# Tuning a minibinder against a phospholipase C X domain protein

Our target, from a ray-finned fish, is a phosphatidylinositol-specific phospholipase C X domain-containing protein: MYSDEDNQNNEDWMTNLPEELWDVPLSSLAIPGSHDAMSYSLDINSPLIRSESDTFRLLDGLFYCLTRPAIYRWSTTQEKGIVEQLSEGIRYFDLRIAHKPYDPSNELYFTHVIYTHLTVVETLRAVASWLESHSREVVILACSHFEGLNDKLHEHLIFSLKKIFGSKLCPRKVSFVISITVVNVNS

Our starting design is a 63-residue minibinder: EDDDEDDEDNEFLLYMIEIVKKYFEKRKKKSEDDGDDDKAKKLDKIIKLLDKLMKKVRKKLEQ

This is the structural model for those sequences.
Amino acid sequence: MYSDEDNQNNEDWMTNLPEELWDVPLSSLAIPGSHDAMSYSLDINSPLIRSESDTFRLLDGLFYCLTRPAIYRWSTTQEKGIVEQLSEGIRYFDLRIAHKPYDPSNELYFTHVIYTHLTVVETLRAVASWLESHSREVVILACSHFEGLNDKLHEHLIFSLKKIFGSKLCPRKVSFVISITVVNVNS
Amino acid sequence: EDDDEDDEDNEFLLYMIEIVKKYFEKRKKKSEDDGDDDKAKKLDKIIKLLDKLMKKVRKKLEQ
Repeated sequence: MYSDEDNQNNEDWMTNLPEELWDVPLSSLAIPGSHDAMSYSLDINSPLIRSESDTFRLLDGLFYCLTRPAIYRWSTTQEKGIVEQLSEGIRYFDLRIAHKPYDPSNELYFTHVIYTHLTVVETLRAVASWLESHSREVVILACSHFEGLNDKLHEHLIFSLKKIFGSKLCPRKVSFVISITVVNVNS
Repeated sequence: EDDDEDDEDNEFLLYMIEIVKKYFEKRKKKSEDDGDDDKAKKLDKIIKLLDKLMKKVRKKLEQ
């Protein structure tokens, strides 16, 4: 009374892997990924990231009504939220993390040229909540860039990851830029 | 580790300059159609400056 599609849904594709693949290292699997995963949440009115050139800033300042829609369109590479991306089978997330200029708080955001509305903490909590109901799935959070993060803010990020995911965090592995956080939940 | 963001940034800057340049090209054509040669000449100088910027950015992408 059920179809193959119901048994092979994208939410549980790792759970449904053949047993021969259960011991394969994650680096050997073809894992679907998302470039600039949080770009669906971009705030068109947020500042430009600190690393943008003075020329870019001048153009945006002088021609804001032309440049901001163009910045938003160019920078938005995802239309779906992170939970929807997970439900579609995406398991590798490119997360560019930054602290907004002139922000006195410790709040961290994602970036792609400009900043997101969503914070890092609330996004991590959404991923953790999803993993509670998909406990045999594995998620890779590729955190990078860290624009505007001093040592204190790096400690805050690490603390937030440990607090939100706890024992779900895999031991640290060498990353290409910064540590990749792998979340594995045993059922 | 480093990635290729510098090339992506320069491609984006070219796109931004082109958007602004097209705006001024429209304004220049309107000024020509209205017979305002002084305004069209000023707009042409801005367009040429934007072309110089695009050339510099393209050179960085080739290197």

The target site includes a largely hydrophobic, partly helical stretch from Thr55 to Trp74, along with Val113 and polar residues such as Asp36, Glu52, Arg96, His112 and His145. Every structure and outcome here is a computational prediction, untested by experiment.

Each candidate mutates the binder and is compared with the current lead. We begin with the starting design, which cannot be placed confidently on the target.

## 1. D2W/F12W

If the binder is given D2W/F12W, it is predicted to bind the target worse. Both mutations put bulky tryptophans in its first helix. Neither version docks reliably, so no contact explains the loss.

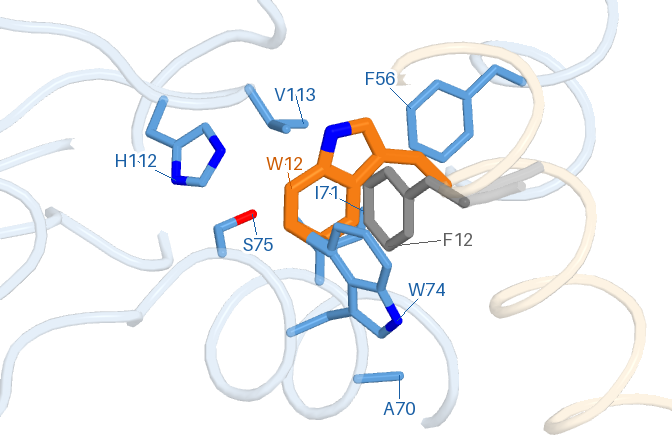
F12W near target Phe56, Trp74 and Val113, with the old side chain gray, the new one orange and target residues blue. These views use one predicted model apiece and draw its polar contacts as dashes; the discussion ignores those that don't recur across predictions.

## 2. E1S/E5D

With E1S/E5D in place, predicted binding is about the same as for the current lead. The binder loses an acid at its tip and shortens another in the first helix, and its position remains uncertain.

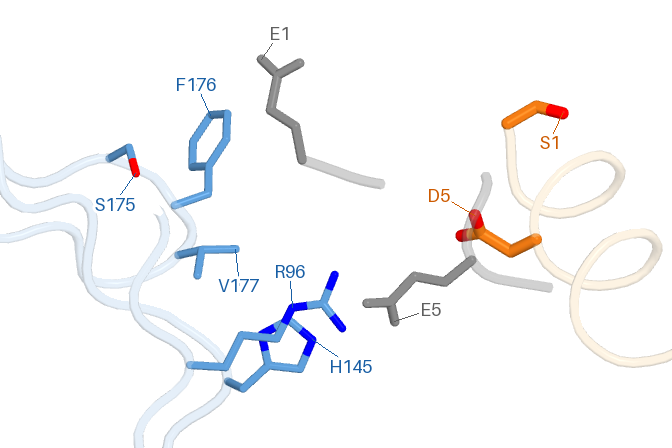
E1S/E5D, with target Arg96 and His145.

## 3. E1A/E8R

Our model suggests that E1A/E8R does not affect recognition of the target. Even reversing a charge in the first helix leaves us without a dependable pose.

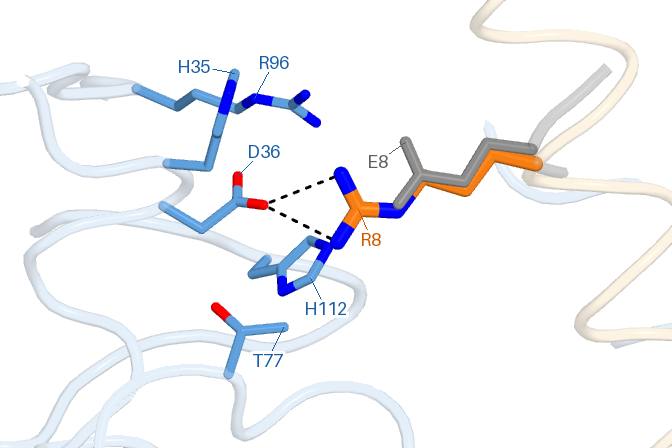
E8R, with target Asp36, Arg96 and His112.

## 4. F12A/L13M

When introduced into this binder, F12A/L13M has no real effect on predicted binding. Yet contacts do appear in the first helix: the small Ala12 rests against target Phe56 and Trp74, and Met13 against Thr55 and Phe56. They bring no overall gain, so we keep the starting design.

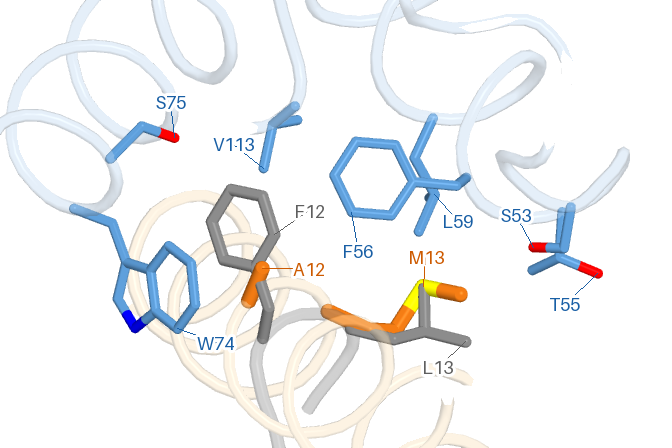
F12A/L13M, with target Thr55, Phe56 and Trp74.

## 5. D3Y/D9G

After D3Y/D9G, the binder is expected to hold on about as tightly as the current lead does. Its first helix gives up two acids, but neither replacement touches the target consistently.

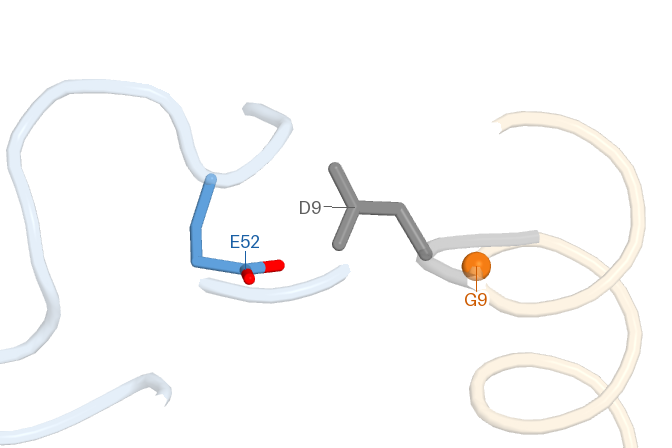
D9G, with target Glu52.

## 6. L43W

Given L43W, the binder is expected to bind no differently. The new tryptophan, in the second helix, makes no lasting contact with the target, which may be why its bulk matters so little.

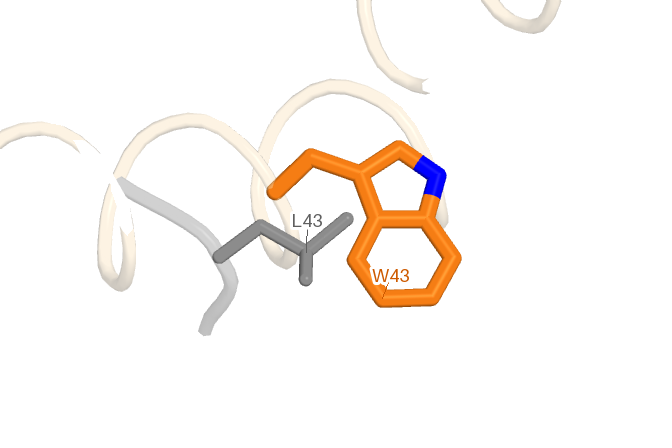
L43W, with no target residue close enough to draw.

## 7. I17M/I19R

With I17M/I19R in place, computed binding is weaker than for the current lead. In the first helix, one isoleucine becomes a flexible methionine and another a charged arginine. Without a reliable pose, we cannot say which hurts.

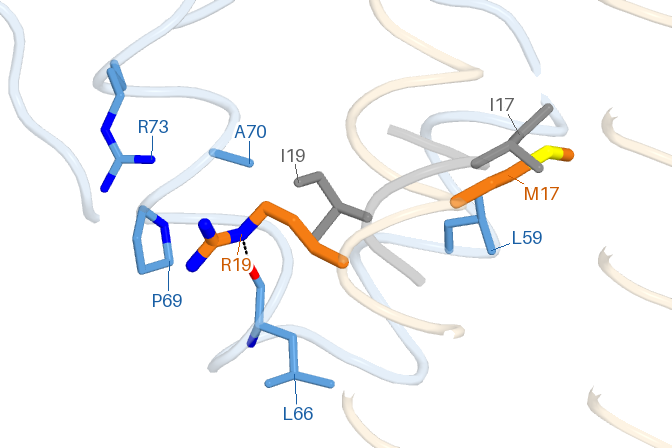
I17M/I19R, with target Leu59, Leu66 and Arg73.

## 8. E8P/E11Q

Our model suggests that E8P/E11Q leaves recognition about the same. Proline usually disrupts helices, but this binder has no settled interface to disturb, before or after.

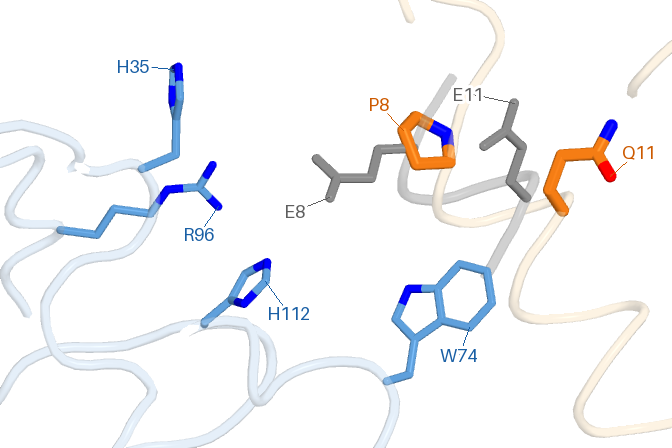
E8P/E11Q, with target Trp74, Arg96 and His112.

## 9. I17M/F24K

When introduced together, I17M/F24K impair predicted binding. Methionine returns at 17, while an aromatic ring farther along the helix becomes a charged lysine. The pose is still unresolved, and the cause with it.

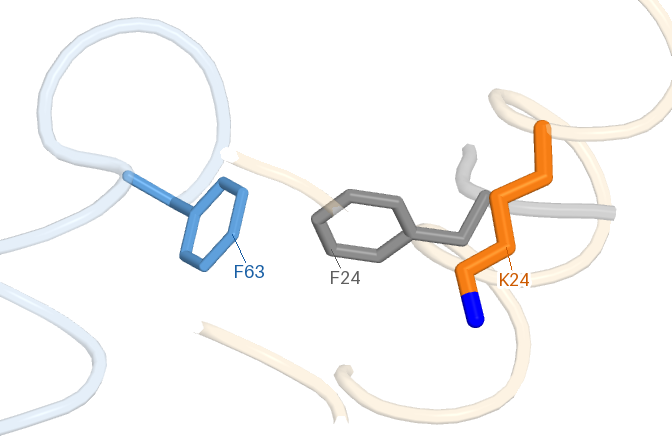
F24K, with target Phe63.

## 10. L13F/Y15W

After L13F/Y15W, the binder is predicted to hold on more loosely than the current lead does. Both first-helix side chains grow, but no dependable pose emerges. Extra hydrophobic surface is evidently no guarantee of a fit.

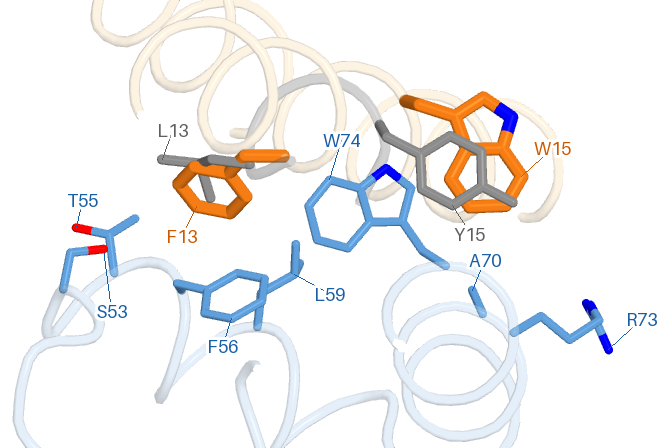
L13F/Y15W, with target Phe56, Ala70 and Trp74.

## 11. M16Y/I17V

If we give the binder M16Y/I17V, it is predicted to bind worse. A flexible chain in the first helix becomes a ring, and its neighbor shrinks. Again we have no trustworthy contacts to explain the result.

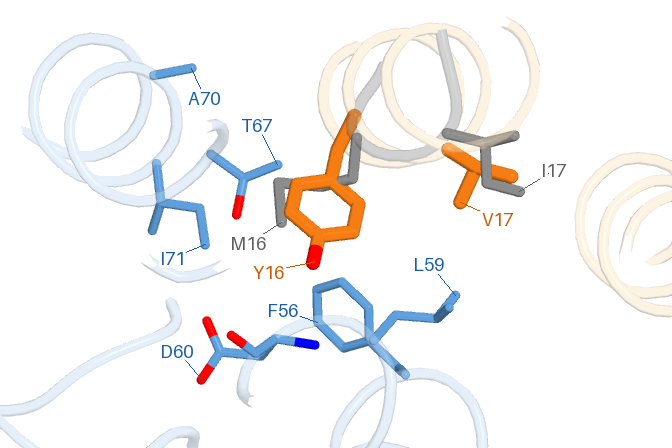
M16Y/I17V, with target Phe56, Leu59 and Ile71.

## 12. F12L

With F12L in place, predicted binding is far stronger than for the current lead. Where the phenylalanine version had no settled position, Leu12 nestles among target Phe56, Ile71, Trp74 and Val113.

This mutation comes alone, so it earns the credit. A plausible reading is that leucine fits a hydrophobic pocket that aromatic rings crowd and alanine underfills, although our tryptophan and alanine candidates each carried a second mutation. This becomes the current lead.

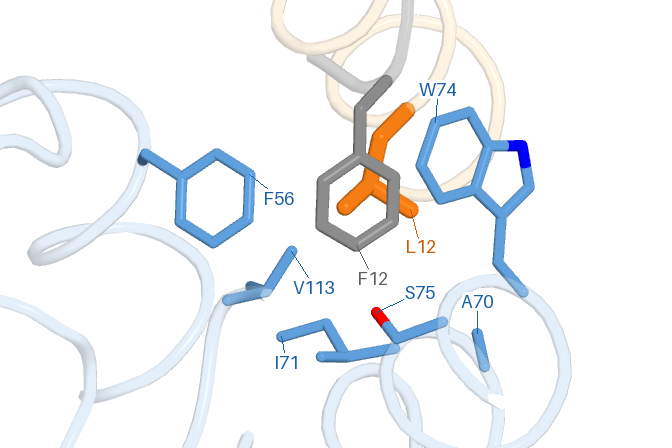
F12L, with target Phe56, Ile71, Trp74 and Val113.

## 13. L12D/L53Y

Our model suggests that L12D/L53Y hinders recognition. Asp12 still touches target Phe56 and Trp74, but loses Ile71 and Val113 and brings its negative charge close to Glu52. In the binder's second helix, Tyr53 keeps leucine's packing against target Thr55 and adds a hydrogen bond to it. Elsewhere, binder Glu8 loses its packing with Trp74, and binder Tyr15 with Ala70.

A charge in the hydrophobic pocket is the likely culprit, though the pair doesn't prove it. We keep both leucines.

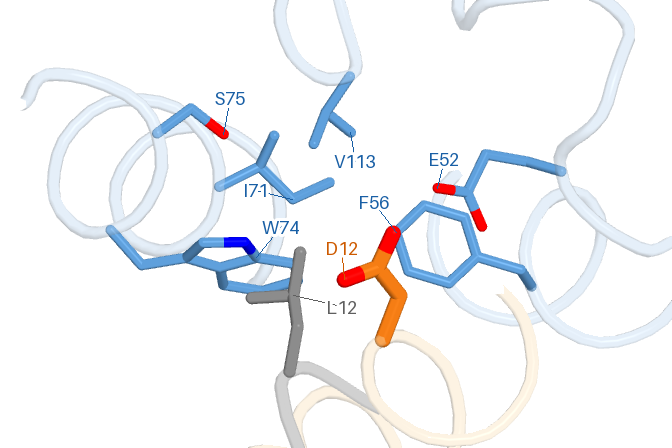
L12D, with target Glu52, Phe56, Trp74 and Val113.

## 14. D9S/I17A

When introduced into the current lead, D9S/I17A improves predicted binding. Binder Asp9 sits close to target Glu52, acid against acid, whereas the neutral Ser9 hydrogen-bonds to it. Position 17 only grazes target Leu59, as either isoleucine or alanine, and binder Val20 gains a contact with Leu66.

Relieving the repulsion is an attractive explanation, but we cannot separate the mutations. Both go forward.

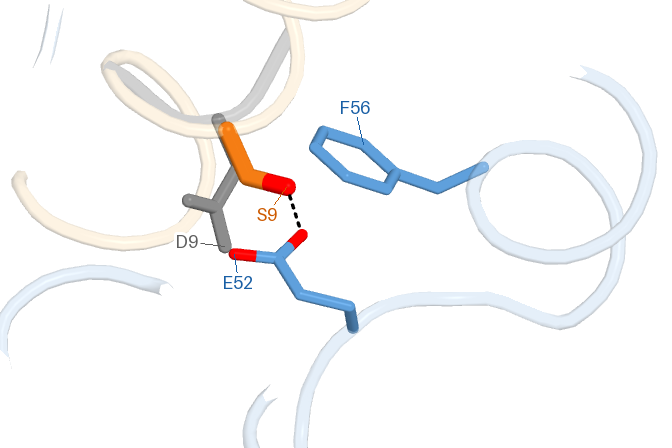
D9S, with target Glu52 and Phe56.

## 15. E5D/M16Q

After E5D/M16Q, the binder is expected to hold on more tightly than the current lead does. Asp5 keeps glutamate's salt bridge to target Arg96 and hydrogen bond to His145. Like methionine, Gln16 lies against target Phe56, Leu59, Thr67 and Ile71. It gives up contact with Asp60, but its amide hydrogen-bonds to the backbone of Phe56.

Nearby, binder Leu13 now meets target Thr55, and binder Ile19 meets Leu66 and Thr67, while Val20 lets go of Leu66. The backbone bond may explain the gain, though neither mutation is tested alone. We carry both forward.

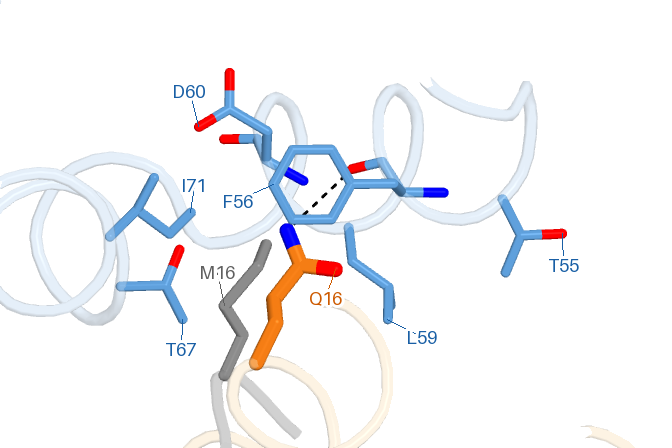
M16Q, with target Phe56, Leu59, Thr67 and Ile71.

## 16. E8F

If the binder is given E8F, it is expected to bind worse. Glu8, despite lying near target Asp36, forms a salt bridge with Arg96, hydrogen-bonds to His112 and leans on Trp74. Phe8 packs against Trp74 and His112 but cannot make those polar bonds, and binder Asp5 loses its bond to His145.

The polar network seems to outweigh the repulsion. Arginine and proline at 8 probably cost nothing earlier because those binders had no settled interface. Glu8 stays.

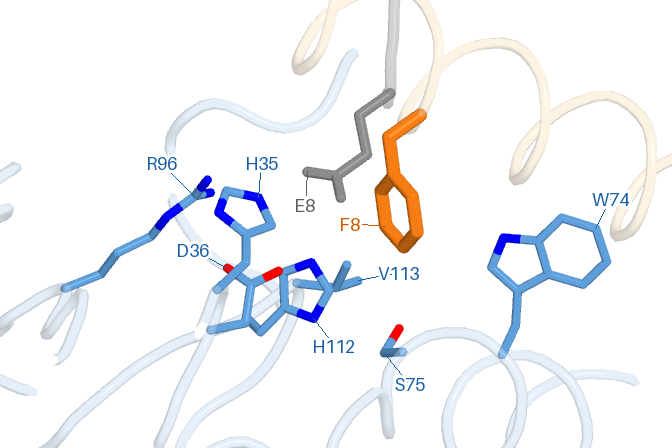
E8F, with target Asp36, Trp74, Arg96 and His112.

## What this target asks of a binder

Our best design carries E5D/D9S/F12L/M16Q/I17A: EDDDDDDESNELLLYQAEIVKKYFEKRKKKSEDDGDDDKAKKLDKIIKLLDKLMKKVRKKLEQ

It is predicted to bind far better than the starting design, with a confidently modelled interface.

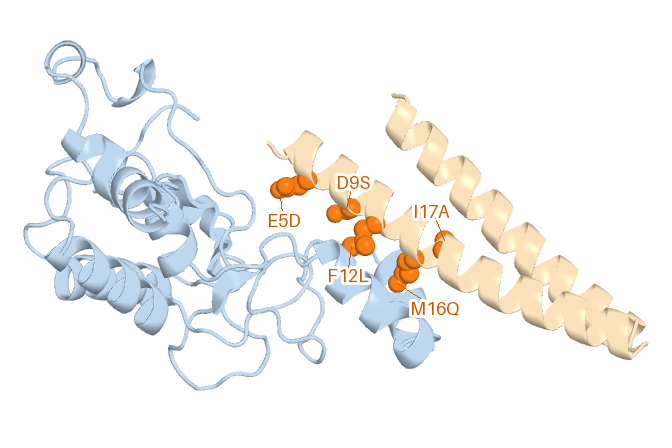
The final complex, with the target pale blue, the binder pale orange and the mutated side chains as orange spheres.

The predictions favor one helix doing most of the work. At binder position 12, they favor a medium-sized aliphatic side chain, leucine, against target Phe56, Trp74 and Val113. They favor acids at 5 and 8 to engage target Arg96, His145 and His112. On evidence from paired mutations, they also favor glutamine at 16, packing while bonding to the target's backbone, and small neutral residues at 9 and 17, although Ser9's hydrogen bond is not among the final contacts.

Hydrophobic binder residues complete the modelled interface: Leu13 on target Thr55 and Phe56, Tyr15 on Ala70 and Trp74, Ile19 and Tyr23 on Leu66, Val20 and Phe24 on Phe63, and Leu53, from the second helix, on Thr55.

The predictions argue against an aromatic ring at 12 and against trading Glu8's polar bonds for hydrophobic bulk. More tentatively, they discourage acids near target Glu52 and positive charges at binder positions 19 and 24, which face hydrophobic target residues.